# Designing a minibinder for an Ecp2 effector domain protein

Target, the Ecp2 effector protein domain-containing protein of Microthyrium microscopicum: MQFFNVLSTILAAIGLAMATPLPASELVARNVTTALDDYPATCNNEKLDTGKMWLAWAHIHDHIGHPCALPAGDGTAQFAHEGGVFVSGRRWGNVNQVDCGDVAQAVWDITAGCGSRGGSKGATAGPNTIVVHVASHWV

Starting minibinder, 65 residues: NEAFQRVSALKKLAEQTGSSELARMKEDMIRDLTEYFRSEDKSDKKLQKIFKKYDEKVNDYQKSQ

Here is the predicted structure of the unmutated complex.
């Protein structure tokens, strides 16, 4: 904790663990009622080349209107690779593909929010999406 | 990161105003930045010149409105 007067009150992350986690008692409602129905942008701690992040984004952006699909089974998709920057996607829920424009927007949001740290975000809202990763490796 | 943030700001401004000219400037800025990042000579000075170019274009457009 950086602030002395917030020793128990900055409960945002694990500090809020004294509240019960959202129980699975309402499985169907749980998918609807979570504040994080989406897979939110989540930052890593890497130091990616932001120019290469731009080029990776631009490659995917050039495919707006075309499908960005997962491979069959449990594999991940490899959407772009520029130098030490990889854009990949993995299944989250029941999904096989999204429009590449959605992938490009996720890359955009990750880069604007996380910068060179890279990160991950769901390409589309809701529980059934491709989670886009911007990282130094394929995921 | 600054490139993504600056284009995001221009995109937002174009959307909020409904201006087709600002939307065109956004597309031009993306093209200039992509050419910059593909180039062999990626000096920060050239990058800042692109940023200044579009700052001036947006300012001039807004004053002309």
């Amino acid at each position: 904790m950086q602030f002395f007067n917030v020793l128990s009150t900055i409960l945002a992350a694990i500090g809020l663990a004294m509240a019960t986690p959202l129980p699975a008692s309402e499985l169907v409602a749980r998918n609807v009622t979570t504040a994080l129905d989406d897979y939110p942008a989540t930052c890593n701690n890497e130091k990616l080349d932001t120019g290469k992040m731009w080029l990776a984004w631009a490659h995917i952006h050039d495919h707006i209107g075309h499908p960005c699909a997962l491979p069959a089974g449990d594999g991940t998709a490899q959407f772009a690779h520029e130098g030490g920057v990889f854009v990949s996607g993995r299944r989250w829920g029941n999904v096989n593909q999204v429009d590449c424009g959605d992938v490009a927007q996720a890359v955009w949001d990750i880069t604007a929010g996380c910068g060179s740290r890279g990160g991950s975000k769901g390409a589309t809202a809701g529980p059934n999406t491709i989670v886009v990763h911007v990282a130094s490796h394929w995921v | 990161n600054e490139a993504f943030q600056r284009v995001s700001a221009l995109k937002k401004l174009a959307e909020q105003t409904g201006s087709s000219e600002l939307a065109r400037m956004k597309e031009d800025m993306i093209r200039d930045l992509t050419e910059y990042f593909r180039s062999e000579d990626k000096s920060d000075k050239k990058l800042q010149k692109i940023f200044k170019k579009y700052d001036e274009k947006v300012n001039d457009y807004q004053k002309s409105q």

The site is a helical surface of the target, where the tryptophans W54, W57 and W108 lie among G51, L55, A58, H61 and T111. The binder faces it with helices 1 and 2. All structures here are computed, so every effect on binding is a prediction rather than a measurement.

## 1. S8G+N59L

Binder S8, in helix 1, hydrogen-bonds to target W108, while N59, in helix 3, has no lasting contact with the target. What effect does S8G+N59L have on affinity?

Prediction: Affinity increases, and this mutant becomes the current lead. G8 only grazes W108, and L59 stays off the interface. The binder shifts, and its E27 gains a hydrogen bond to target H61. That bond may explain the gain, but neither mutation can be credited alone.

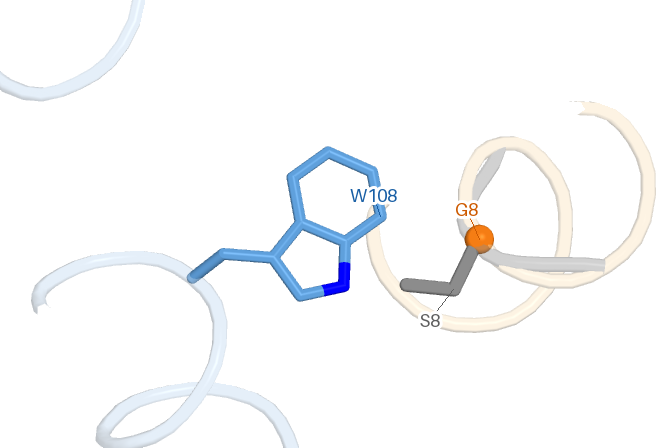
S8G beside target W108, with the old side chain gray, the new one orange and target residues blue. Here and below, any dashes link polar atoms that lie close in one sampled model; the description keeps to bonds found in a majority of the models.

## 2. F37W

Binder F37, in helix 2, rests against target G51, W54 and L55. Does F37W reduce the binder's hold?

Prediction: Yes, the hold is reduced. W37 keeps the same partners, but the binder moves and its F4 loses target M53. The larger ring may be hard to seat so near the backbone at G51.

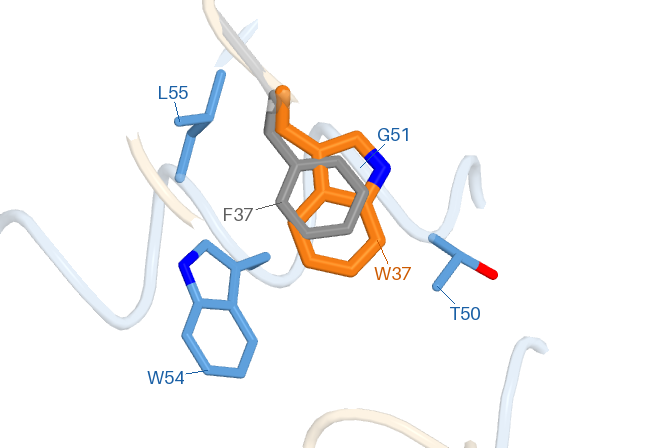
F37W with target T50, G51, W54 and L55.

## 3. E27I

Binder E27, in helix 2, hydrogen-bonds to target H61. Does E27I weaken or strengthen the grip?

Prediction: It weakens it. The binder shifts, and I27 finds no steady partner. An isoleucine side chain cannot hydrogen-bond to histidine, which probably accounts for the loss.

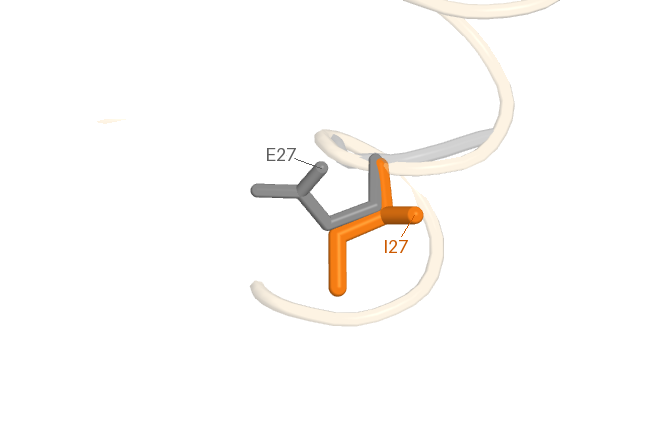
E27I, with no target residue near enough to be drawn.

## 4. I30T+F37W

In binder helix 2, I30 touches target W54, W57 and H61, and F37 touches target G51, W54 and L55. Does I30T+F37W enhance binding?

Prediction: No, it greatly reduces binding. W37 retains its neighbors, but T30 keeps only W57, and binder E27 loses its bond to H61 as the pose changes. F37W alone costs less, suggesting that the small, polar threonine adds harm by covering the aromatic surface poorly.

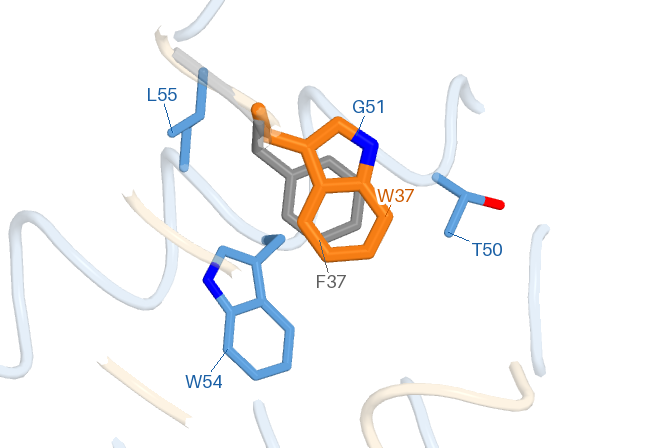
F37W in the double mutant, with target T50, G51, W54 and L55.

## 5. T34L

Binder T34, in helix 2, hydrogen-bonds to target W54. How does T34L affect affinity?

Prediction: Affinity decreases sharply, and the binder cannot be placed reliably on the target. Leucine removes the hydroxyl and adds bulk, and either could upset the fit beside W54.

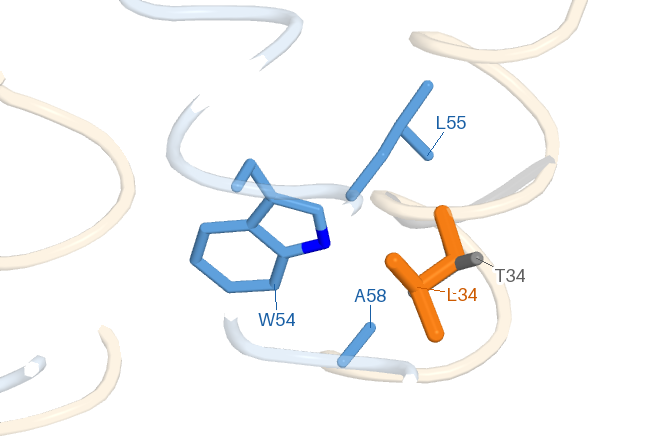
T34L overlaid on the current lead's pose, with target W54, L55 and A58.

## 6. L33F

Binder L33, in helix 2, leans on target W54. Does L33F loosen the binder's hold?

Prediction: Yes, the hold loosens. F33 still meets W54, but the binder is displaced, perhaps to make room for the rigid ring.

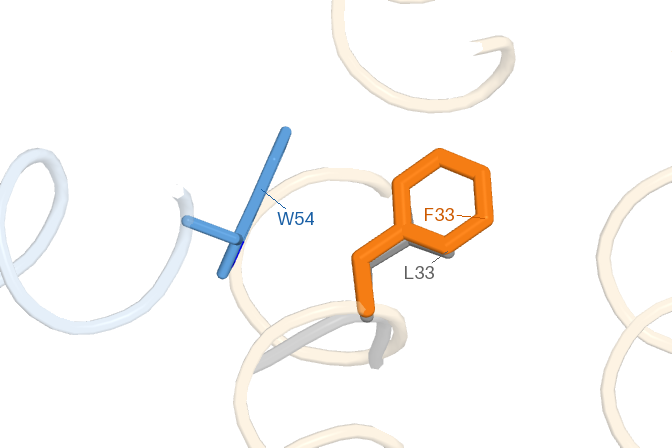
L33F beside target W54.

## 7. N1H+G8E

Binder N1, in the opening loop, touches target T50, and G8, in helix 1, brushes target W108. Would you expect N1H+G8E to weaken or strengthen the grip?

Prediction: It weakens it greatly. H1 touches target T50 and G115, and E8 lies against W108 and hydrogen-bonds to it. However, the binder moves and its E27 loses the bond to target H61. The local gains may come at the expense of the overall fit, though the two mutations cannot be separated.

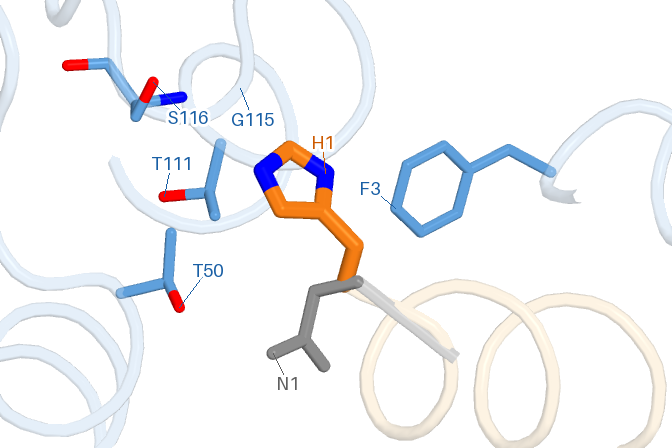
N1H with target F3, T50, T111, G115 and S116.

## 8. A3I+E27K

Binder A3, in helix 1, sits against target W54, and E27, in helix 2, bonds to target H61. Does A3I+E27K improve binding?

Prediction: No, it reduces binding. I3 still touches W54, but K27 has no stable contact, and in the shifted pose binder F4 leaves target M53. As with E27I, losing the H61 bond is a plausible cause, and the role of A3I remains unclear.

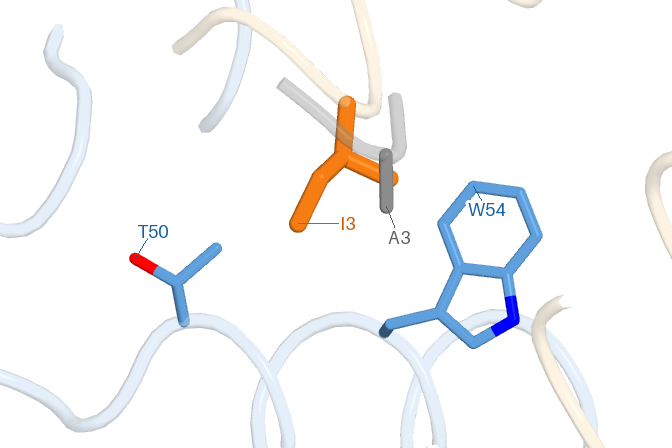
A3I with target T50 and W54.

## 9. F37L

The ring of binder F37 covers target G51, W54 and L55 from helix 2. What does F37L do to affinity?

Prediction: Affinity falls steeply. L37 reaches the same residues from an altered pose. Hydrophobicity alone seems insufficient here, and the flat shape of phenylalanine may matter.

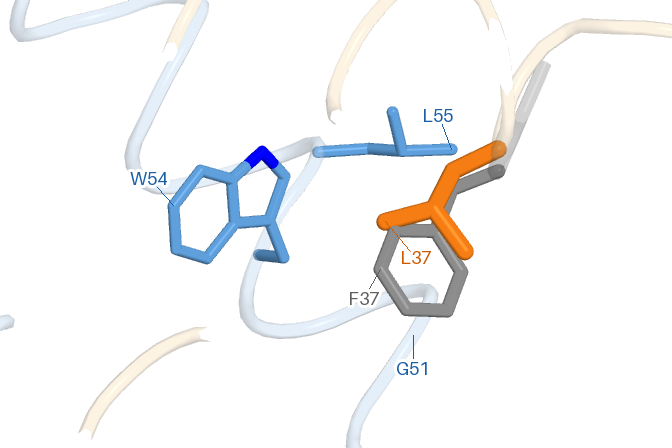
F37L with target G51, W54 and L55.

## 10. F37Q

F37Q puts a polar amide where binder F37 meets target G51, W54 and L55. Does it reduce the hold?

Prediction: Yes, the hold is reduced. Q37 keeps those partners, while the binder shifts and its F4 loses target M53. Phenylalanine seems to fit this patch most closely, but the contacts do not explain why glutamine costs less than leucine.

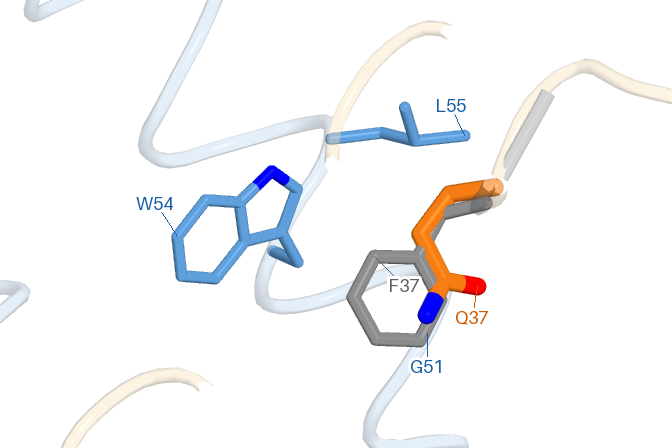
F37Q with target G51, W54 and L55.

## 11. F4E

Binder F4, in helix 1, nestles among target M53, W54, W57, W108 and T111. Does F4E weaken or strengthen the grip?

Prediction: It strengthens it, and F4E joins S8G+N59L in the current lead. E4 touches W54, W108 and T111. As the binder resettles, its T34 gains target A58 and its I30 leaves W54. Removing the bulky ring may let the helices seat better, even though position 4 touches less.

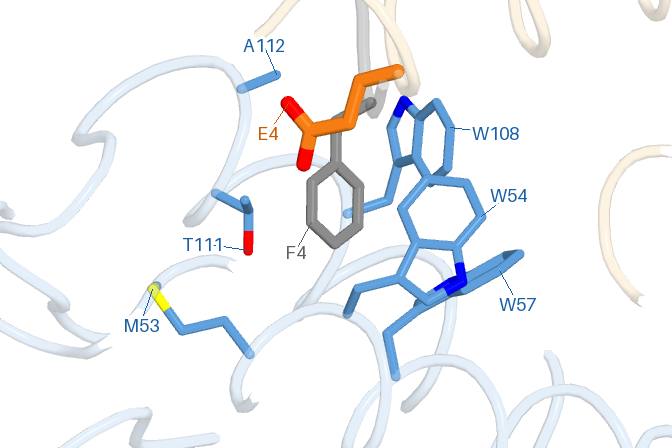
F4E with target M53, W54, W57, W108, T111 and A112.

## 12. E4K+K11L

In binder helix 1, E4 contacts target W54, W108 and T111, and K11 just reaches target Q105. Does E4K+K11L enhance binding?

Prediction: No, binding is much reduced. K4 keeps those partners, adds target A112, and hydrogen-bonds to T111 and the backbone of W108, while L11 makes no lasting contact. These contacts do not explain the drop, which could come from either mutation.

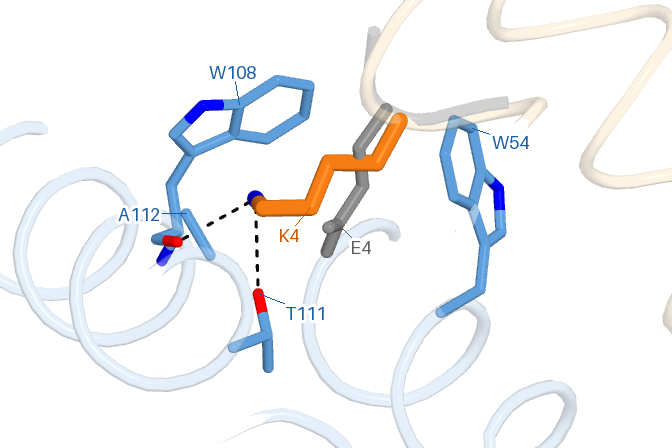
E4K with target W54, W108, T111 and A112.

## 13. E4D+R38E

Binder E4 lies against target W54, W108 and T111, and R38, in helix 2, rests on target L55. How does E4D+R38E change affinity?

Prediction: Affinity decreases greatly, and no dependable bound pose emerges. The shorter aspartate may hold its charge too near the tryptophans, or the charge reversal at 38 may be unfavorable. This pair cannot tell us which.

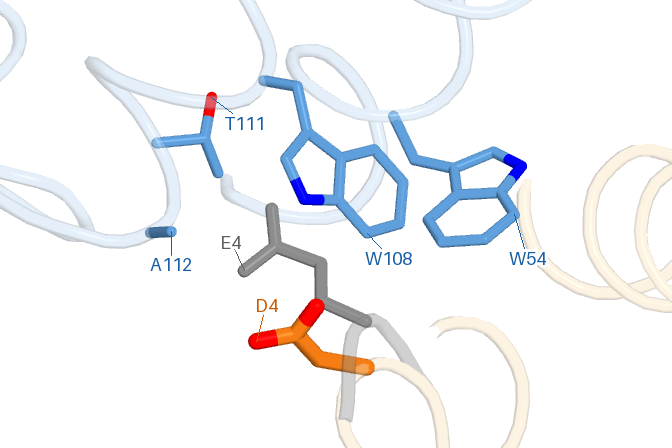
E4D overlaid on the current lead's pose, with target W54, W108, T111 and A112.

## 14. I30L

Binder I30, in helix 2, now touches target W57 and H61. Does I30L lessen the binder's hold?

Prediction: Yes, by a large margin. L30 keeps W57 but trades H61 for target W54, and binder V7 loses W54. Since the two side chains are the same size, the position of the branch probably matters.

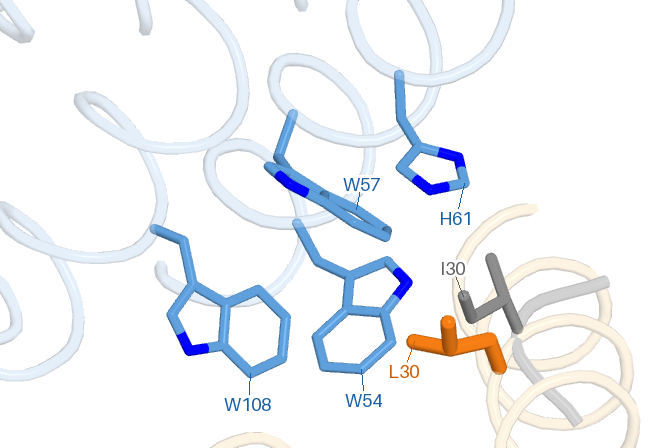
I30L with target W54, W57, H61 and W108.

## 15. E4N

E4N puts a shorter, neutral side chain where binder E4 meets target W54, W108 and T111. Is the grip weaker or stronger?

Prediction: Neither, it is essentially unchanged, and the current lead keeps E4. N4 touches only W108, and binder T34 loses target A58. This suggests that neither the negative charge nor the lost contacts are essential to the benefit of replacing F4.

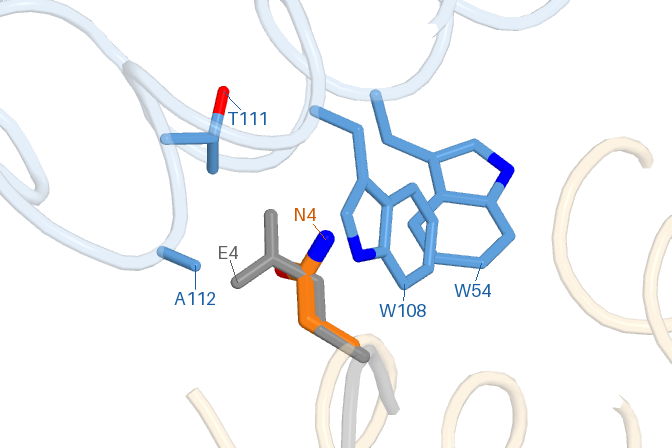
E4N with target W54, W108, T111 and A112.

## 16. V7S

Binder V7, in helix 1, bridges target W54 and W108. Does V7S enhance binding?

Prediction: No, it reduces binding severely, leaving the binder's placement uncertain. Serine is probably too small and polar to replace valine against these indole rings.

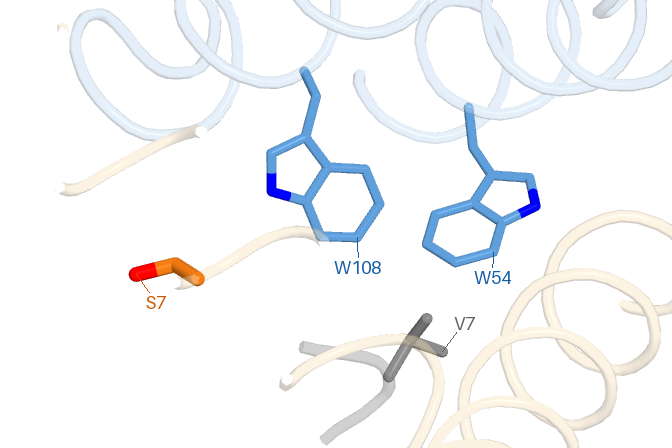
V7S overlaid on the current lead's pose, with target W54 and W108.

## The resulting design

The best design carries F4E+S8G+N59L. It has a confidently modeled interface and is predicted to bind far better than the starting binder.

Its sequence: NEAEQRVGALKKLAEQTGSSELARMKEDMIRDLTEYFRSEDKSDKKLQKIFKKYDEKVLDYQKSQ

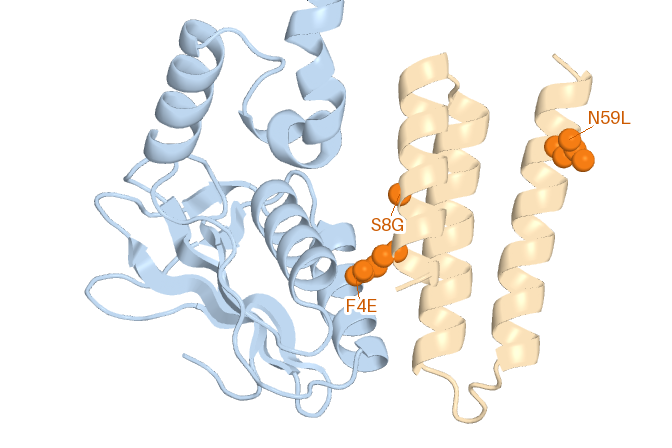
The final complex, with the target pale blue, the binder pale orange and side chains that differ from the start as orange spheres.

## What this target wants from a binder

The predictions favor a closely fitted nonpolar surface around target W54, built from binder A3, V7, L33 and F37, with T34 supplying a hydrogen bond. Shape appears to matter throughout: valine is preferred to serine at 7, leucine to phenylalanine at 33, threonine to leucine at 34, and phenylalanine to tryptophan, leucine or glutamine at 37. Nearby, they favor isoleucine at 30 against target W57 and H61, and glutamate at 27 to hydrogen-bond with H61.

Facing target W108, the models prefer glutamate or asparagine at binder position 4 to phenylalanine. Glycine at 8 is supported only together with N59L. The predictions argue against adding bulk around W54, giving up the bond to H61, or assuming that extra contacts mean tighter binding.